User: My target is the TATA-box-binding protein from Haladaptatus, a protein that recognises promoter DNA. I'm starting from a 63-residue minibinder. How does it sit?
Target sequence: MTAQSASTSTTIENIVASTQIKQELDVKQLGADLEGGIYDHEQFPGVIFRSPTTQATMLLYRSGKIISTGANCIEDVEEGYRILFSHLRTLGIAVTAQPSITIQNLVSSADLRISLDLNALAIGLGIEEIEYEPEQFPGLVYRPDGISIVILVFNNGKLIITGAKTESETQIGVERVKSRLTELGFSDY
Starting design: NEEEKKKLMEELFVELLRYFYKRGKFTIKKAIAILSLLSALVEGVDDLEEVKEAPKYTIRKFS

Computed backbone of the complex, before any changes:
């Protein structure tokens, strides 16, 4: 048990980012013309763009909003936009050279390296901060009061942290879990 | 607005995790994919009601 001697490391698993271009997109036409783009309005209201050279999947909406998901570092987010914008320019769509990228959500993982009795933990945390129905989902859903972080807690001590826009916010969420585990006697953090 | 997007994401998050768990093979990787895709859907749509109607099949397709 090393949690008292060091911060629990977190790993960014996925970055959701957005940018807005200054025009509406004809998603039907774009789905036909954009190499690597797929438009099927019965399945998704925008164009899904993938390139074999990028990690990100790009979602293009009629409003001109373009969402990046699937990349786990900012460089790969930036590369996804660069590749997509190059294609858009070839099709005559006016886009800026430098997209204004906003990080909208981080999905991160951490490992507490302990086993947890989730039933006992749910009782200790209390009904107002958690949802735990193991027949419907094996993880305990923890929503710490006062922050917009949601944490999945699993019986093997793994965490999934979402709702943060920065790694600092992600770490705050992890430290809240460790503090509550210590207070409740589940660990020696 | 941002407050409404966060609230909708939190409300759908647990429902979608339960939905996919009941339909089969759940893994931590799939939970990450569901969370990532839900966040992307909420950020991308103009009408948040579209997310409520479509997310299950869309998430299945991407995960």
């Amino acid at each position: 048990m090393t949690a008292q001697s060091a911060s629990t490391s977190t790993t960014i698993e996925n970055i959701v980012a957005s940018t807005q271009i200054k025009q509406e997109l004809d998603v039907k036409q774009l789905g036909a013309d954009l190499e690597g783009g797929i438009y099927d309005h019965e399945q998704f209201p925008g164009v899904i763009f993938r390139s074999p050279t990028t990690q990100a999947t790009m979602l293009l909406y009629r409003s001109g909003k373009i969402i990046s998901t699937g990349a786990n570092c900012i460089e790969d987010v930036e590369e996804g936009y660069r590749i997509l914008f190059s294609h858009l320019r070839t099709l005559g769509i006016a886009v800026t050279a430098q997209p204004s990228i906003t990080i909208q959500n981080l999905v991160s993982s951490a490992d507490l390296r302990i086993s947890l009795d989730l039933n006992a933990l749910a009782i200790g945390l209390g009904i107002e901060e958690i949802e735990y129905e193991p027949e419907q989902f094996p993880g305990l859903v923890y929503r710490p009061d006062g922050i917009s972080i949601v944490i999945l807690v699993f019986n093997n001590g793994k965490l999934i942290i979402t709702g943060a826009k920065t790694e600092s916010e992600t770490q705050i969420g992890v430290e809240r879990v460790k503090s509550r585990l210590t207070e409740l006697g589940f660990s020696d953090y | 607005n941002e407050e409404e997007k966060k609230k909708l994401m939190e409300e759908l998050f647990v429902e979608l995790l339960r939905y996919f768990y009941k339909r089969g093979k759940f893994t931590i990787k799939k939970a990450i994919a569901i969370l990532s895709l839900l966040s992307a859907l909420v950020e991308g749509v103009d009408d948040l009601e579209e997310v409520k109607e479509a997310p299950k099949y869309t998430i299945r397709k991407f995960s």

Reply: Its first two helices carry most of the interface. Along helix 1, V14 and L17 lie on oily target residues such as V141, F137 and L152, while R18 forms salt bridges with the target's E131 and E133. On helix 2, I28 and I32 cover the target's I160, and S36 and S39 hydrogen-bond to its N14 and N105. Helix 3 adds Y57 to F62 near the target's Q43 and F44. Everything here about structure or binding is computed; none of it has been measured.

User: Does K6R+R18K+E43A strengthen how the binder holds onto the target?

Reply: Yes, binding is predicted to strengthen by a large margin, so all three mutations carry forward. On helix 1, R6 still rests against the target's S148, and K18 keeps both salt bridges to E131 and E133. On helix 2, A43 loses E43's backbone hydrogen bond to the target's K65 but still touches Q104. Nearby, the binder's D46 gains a salt bridge with K65, which may contribute. The contacts don't show how the credit divides.

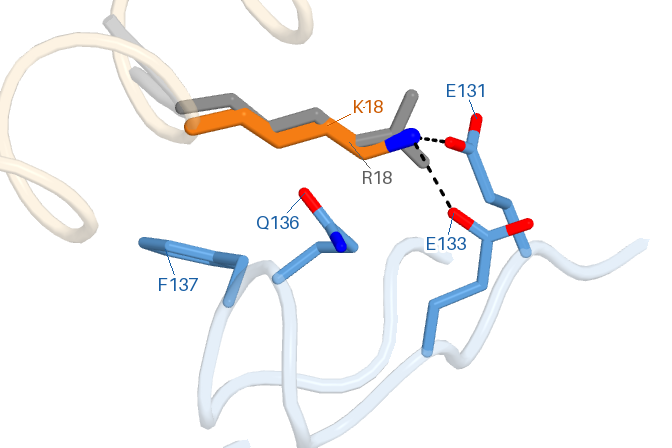
Close-up of R18K, with the old side chain gray, the new one orange and the target's E131, E133, Q136 and F137 blue. Each close-up shows one of several predicted models, with close polar atoms joined by dashes; the description keeps to bonds found in a majority of the models.

User: True or false: relative to the working design, S39I+A40D would favor binding to the target.

Reply: False; the pair is predicted to disfavor binding, and strongly. The working design stays as it was. These neighbours sit mid-helix 2. S39 hydrogen-bonds to the target's N105; I39 touches N105 and V16 but loses that bond. A40 rests on the target's V16 and T69, whereas D40 hydrogen-bonds to T69 and, through its backbone, to Y61. A likely factor is that oily isoleucine cannot satisfy polar N105, though the two mutations aren't separated.

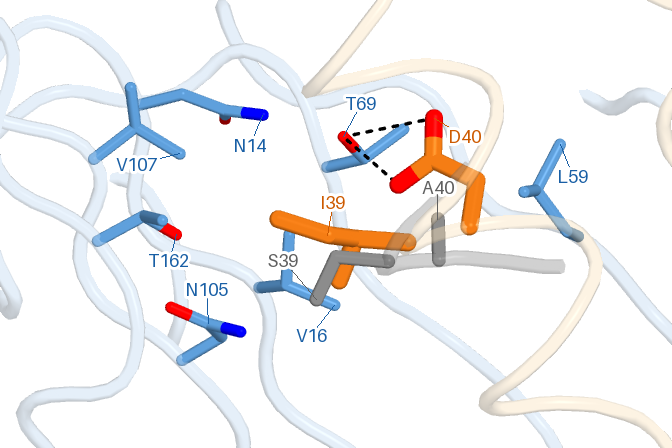
Close-up of S39I and A40D beside the target's N14, V16, L59, T69, N105, V107 and T162.

User: Does the K18D+A40L+G44N design still hold onto the target as well as before?

Reply: No, it is predicted to hold on much less well, and it is set aside. In the working design K18 bridges to the target's E131 and E133, A40 lies on V16 and T69, and G44, late in helix 2, only grazes Y61, K65 and I67. The model cannot place any of the three replacements reliably, so there are no new contacts to compare. One probable problem is D18, which would bring negative charge to an already negative patch.

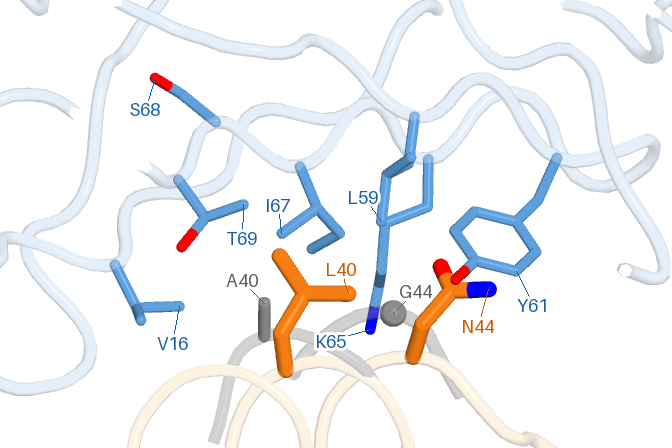
Close-up of A40L and G44N beside the target's V16, L59, Y61, K65, I67, S68 and T69.

User: Suppose R6K+S36D+A43G+R60T were present. Would this binder become a poorer binder of the target?

Reply: Yes, a much poorer one, by prediction, so the working design is unchanged. Some contacts are gained: K6 hydrogen-bonds to the target's S148 and the backbone of G163, and G43 makes a backbone hydrogen bond to K65. But D36 gives up S36's hydrogen bond to the target's N14 for one to T69. On helix 3, R60's hydrogen bond to the backbone of the target's E42 disappears, perhaps because threonine is too short to reach. No single mutation can be blamed.

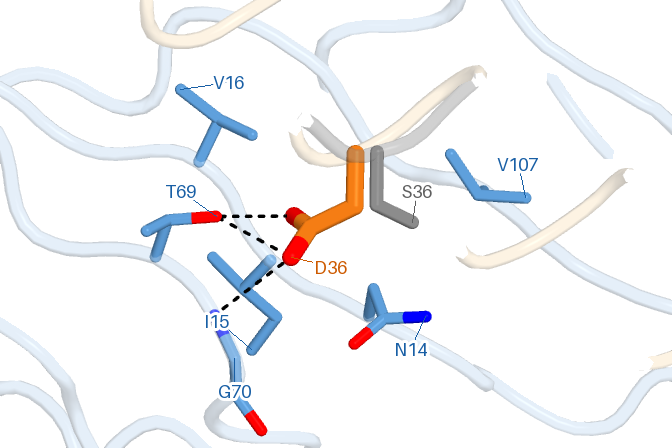
Close-up of S36D beside the target's N14, I15, V16, T69, G70 and V107.

User: Does L17M+K22E+I28L+L41D strengthen how the binder holds onto the target?

Reply: No, binding is predicted to stay roughly where it was, and none of the four is kept. L28 covers the same target residues as I28: F154, K158 and I160. M17 keeps the target's F137 but loses L152, E22 loses K22's contact with Q136, and D41 only grazes F44, where L41 rested. Meanwhile the binder's K18 gains a hydrogen bond to Q136, and A43 a backbone one to K65. These gains may offset the losses.

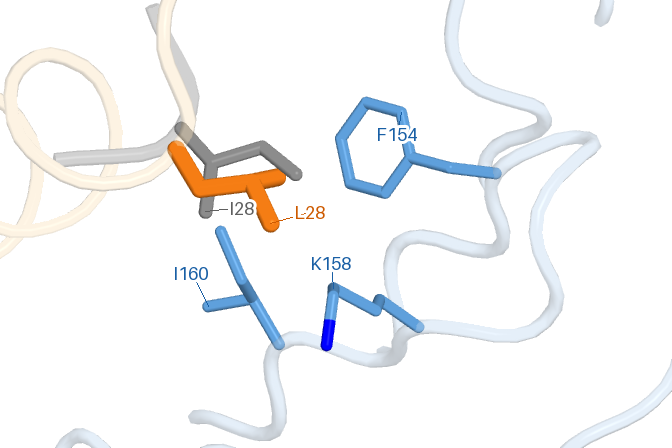
Close-up of I28L beside the target's F154, K158 and I160.

User: True or false: relative to the working design, E10Q+V14I+S36N+Y57M would favor binding to the target.

Reply: False; predicted binding is essentially unaffected, and the working design stands. On helix 1, Q10 still touches the target's V150 and I14 its V141. N36 keeps the hydrogen bond to the target's N14, as expected if a small polar side chain is what matters there. On helix 3, M57 holds the target's F44 but gives up Y57's contacts with Q43 and P45.

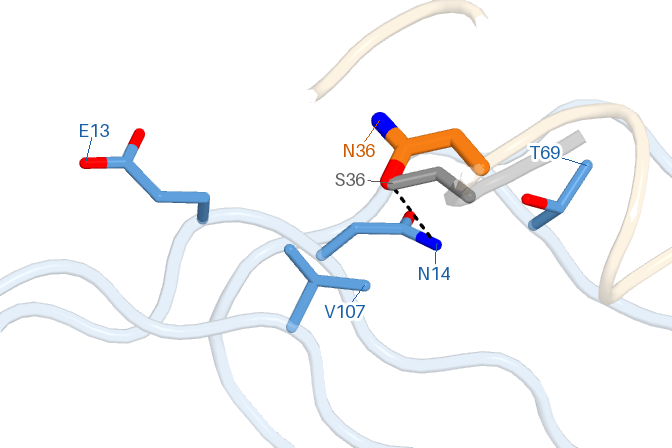
Close-up of S36N beside the target's E13, N14, T69 and V107.

User: Does the L17E+S36R+G44Q design still hold onto the target as well as before?

Reply: No, the prediction is a much weaker hold, and the working design remains. L17 normally lies on the target's F137 and L152, S36 hydrogen-bonds to N14, and G44 skims Y61, K65 and I67. None of the new side chains settles into a position the model trusts. A charged glutamate facing the oily F137 and L152 is a plausible part of the trouble.

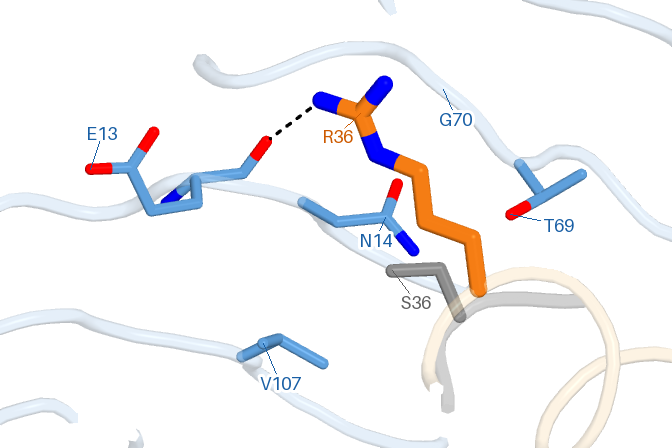
Close-up of S36R beside the target's E13, N14, T69, G70 and V107.

User: Suppose R6L+K22F were present. Would this binder become a poorer binder of the target?

Reply: Yes, a far poorer one is predicted, so neither is carried forward. Both positions are on helix 1. L6 loses R6's contact with the target's S148, while F22 still touches Q136 as K22 did. A43 even gains a backbone hydrogen bond to the target's K65. The one lost contact seems too small to explain so large a drop.

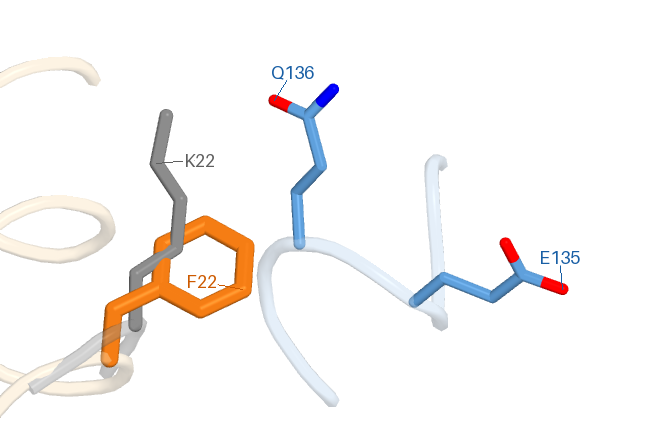
Close-up of K22F beside the target's E135 and Q136.

User: Does E10Q+A31M+L41H+G44D strengthen how the binder holds onto the target?

Reply: No, binding is predicted to get much weaker, and the working design stays. Q10 keeps the target's V150, H41 keeps F44, and D44 now rests on Y61 and K65. The biggest shift is on helix 2, where A31 only grazed the target's I160 but M31 also covers F137, L152 and F154. The binder's F26 and I28 both lose F154, so the bulkier methionine may be crowding them out.

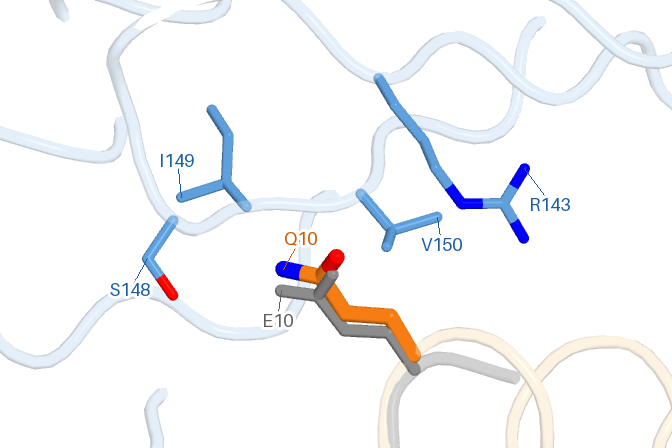
Close-up of E10Q beside the target's R143, S148, I149 and V150.

User: True or false: relative to the working design, V14I+A31G would favor binding to the target.

Reply: True; a plain improvement is predicted, and both mutations join the working design. I14 touches the target's V141 just as V14 did, and G31 skims I160 just as A31 did. Elsewhere the binder's L17 loses the target's L152 and I32 loses V107, so the contacts don't explain the gain.

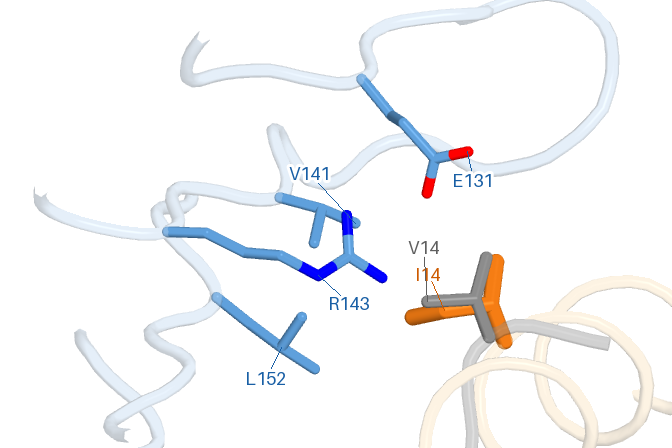
Close-up of V14I beside the target's E131, V141, R143 and L152.

User: Does the E10K+S36L+V45T design still hold onto the target as well as before?

Reply: No, it is predicted to hold on far less well, and it is dropped. E10 has a salt bridge with the target's R143; K10 loses it, probably because like charges repel, and hydrogen-bonds to S148 instead. L36 touches the target's N14 and T69 but cannot keep S36's hydrogen bond to N14. In the loop after helix 2, T45 loses V45's slight contact with Y61. The three effects can't be told apart.

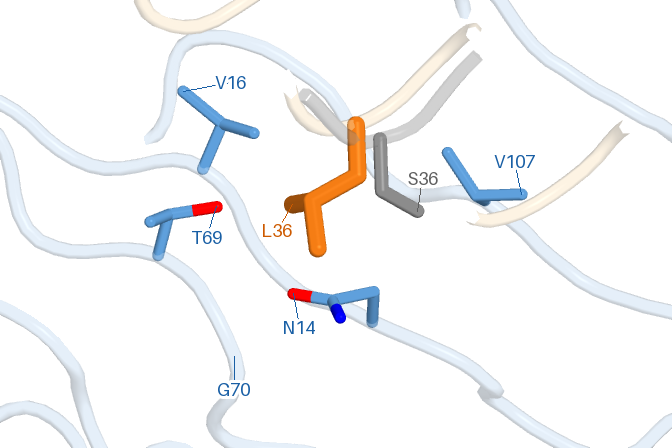
Close-up of S36L beside the target's N14, V16, T69, G70 and V107.

User: Suppose L35A+L38F+E49D+Y57M were present. Would this binder become a poorer binder of the target?

Reply: No, a plainly better one is predicted, and all four mutations carry forward. On helix 2, A35 keeps the target's V107 but gives up T162, which the binder's F13 now reaches; the smaller alanine may make room for it. L17 also regains the target's L152. M57 only skims Q43, F44 and P45, where Y57 rested. Positions 38 and 49 have no lasting target contact before or after.

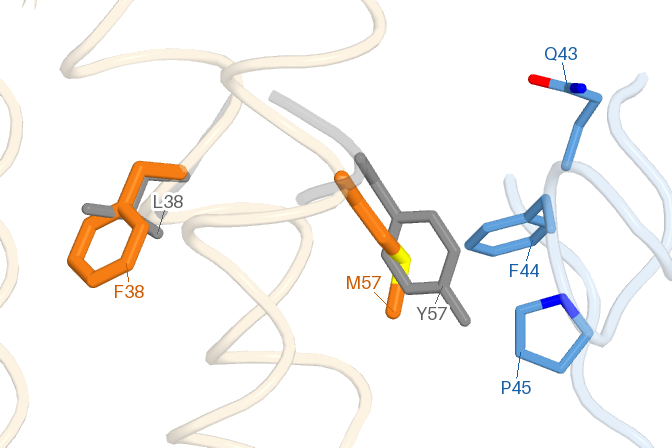
Close-up of L38F and Y57M beside the target's Q43, F44 and P45.

User: Does Y21W+F26L strengthen how the binder holds onto the target?

Reply: No, binding is predicted to become much weaker, and the working design is kept. At the end of helix 1, W21 covers the same target residues as Y21: Q136, F137 and P138. In the following loop, L26 keeps F137 but loses F154, perhaps because leucine is smaller than phenylalanine and not aromatic. The binder's F13 also loses the target's L152. The pair leaves each share unknown.

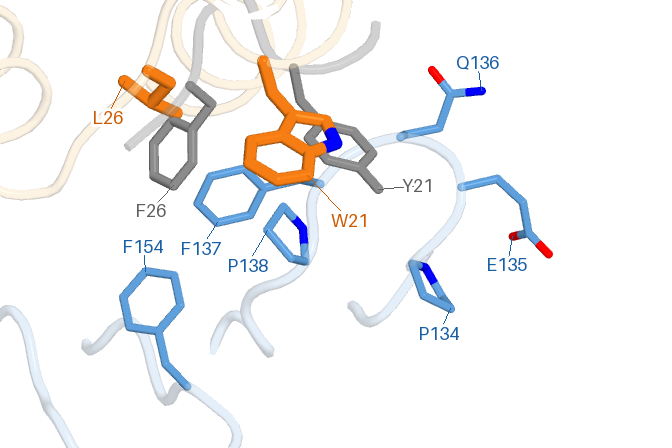
Close-up of Y21W and F26L beside the target's P134, E135, Q136, F137, P138 and F154.

User: True or false: relative to the working design, D47T+R60K would favor binding to the target.

Reply: False; binding is predicted to be about the same, so the working design doesn't change. Position 47, in a loop, has no lasting target contact with either residue. On helix 3, R60 hydrogen-bonds to the backbone of the target's Q43, and K60 to that of E42. Both side chains are long and positive, which probably explains why the swap is tolerated.

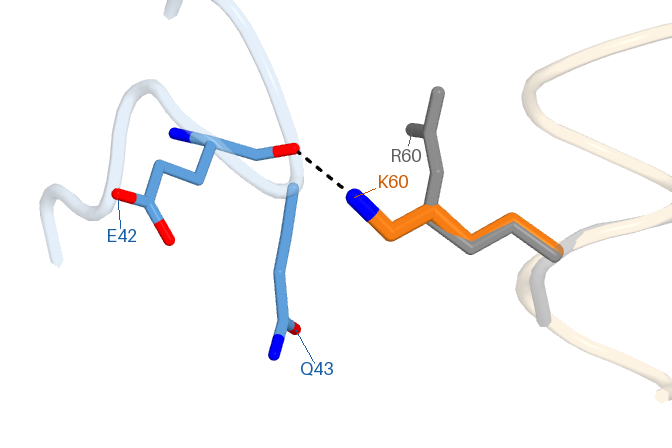
Close-up of R60K beside the target's E42 and Q43.

User: Does the L17I+A40M design still hold onto the target as well as before?

Reply: No, a much weaker hold is predicted, and the working design stays. I17 still covers the target's F137 and L152. M40 touches L59 and T69 but loses A40's contact with V16, and the binder's L41 loses F44. Methionine may simply be too large for this spot, though L17I could share the blame.

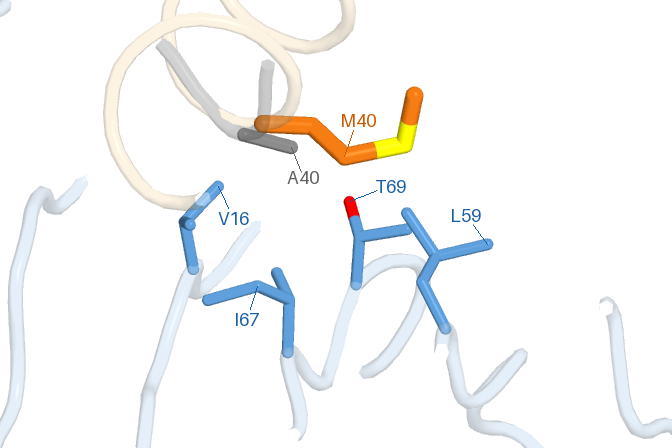
Close-up of A40M beside the target's V16, L59, I67 and T69.

User: Suppose F13N+A35P were present. Would this binder become a poorer binder of the target?

Reply: Yes, a much poorer one is predicted, and neither mutation is kept. F13 lies on the target's L152 and T162, and A35 on V107. The model can't place N13 or P35 with any confidence. Proline tends to disrupt the middle of a helix, which is a likely contributor.

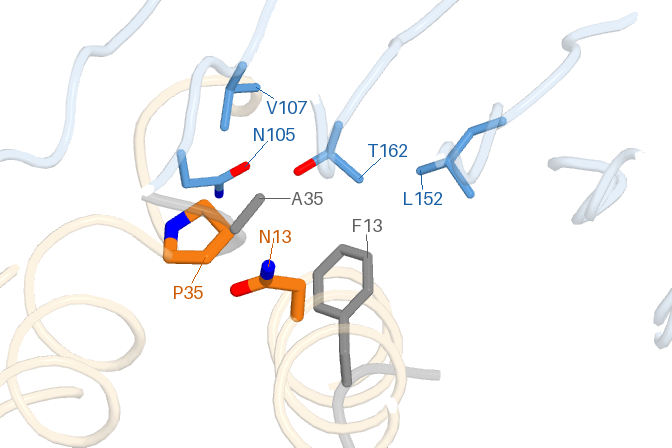
Close-up of F13N and A35P beside the target's N105, V107, L152 and T162.

User: So which design comes out best?

Reply: The working design as it now stands: the start plus K6R, V14I, R18K, A31G, L35A, L38F, E43A, E49D and Y57M. It is predicted to bind far better than the start, with a confidently modelled interface.
Best design: NEEEKRKLMEELFIELLKYFYKRGKFTIKKGIAIASLFSALVAGVDDLDEVKEAPKMTIRKFS

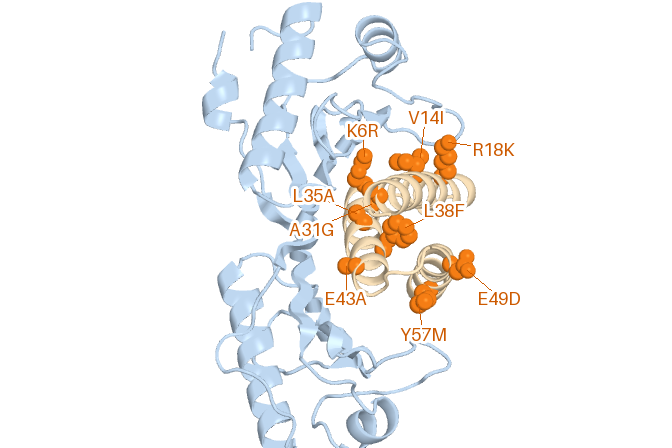
The whole complex, with the target pale blue, the binder pale orange and the side chains that differ from the start shown as orange spheres.

User: What does this target want from a binder?

Reply: The predictions favor three things, with the caution that mutations always came in groups.

First, helix 1 needs an oily face with charges matched around it. Keep F13, V or I at 14, and L17 against the target's V141, L152 and F137, followed by Y21 and F26. M17 was tolerated in one group, while E17 and I17 appeared only in poor ones. Position 18 suits lysine or arginine, facing the target's E131 and E133; avoid aspartate. At position 10, glutamate can pair with the target's R143, and lysine looks risky.

Second, helix 2 needs small and polar side chains. Serine at 36 and 39 hydrogen-bonds to the target's N14 and N105, and asparagine also serves at 36; aspartate, arginine and leucine there all came in poor groups. Keep alanine at 40, where aspartate, leucine and methionine all coincided with large predicted losses, and glycine at 44. Position 28 takes isoleucine or leucine, and 35 accepts alanine but probably not proline.

Third, helix 3 plays a lighter part: a long, positive side chain at 60 reaches the backbone of the target's Q43 or E42, and threonine looks too short. Above all, extra contacts alone are a poor guide, since several designs gained some and were still predicted to bind worse.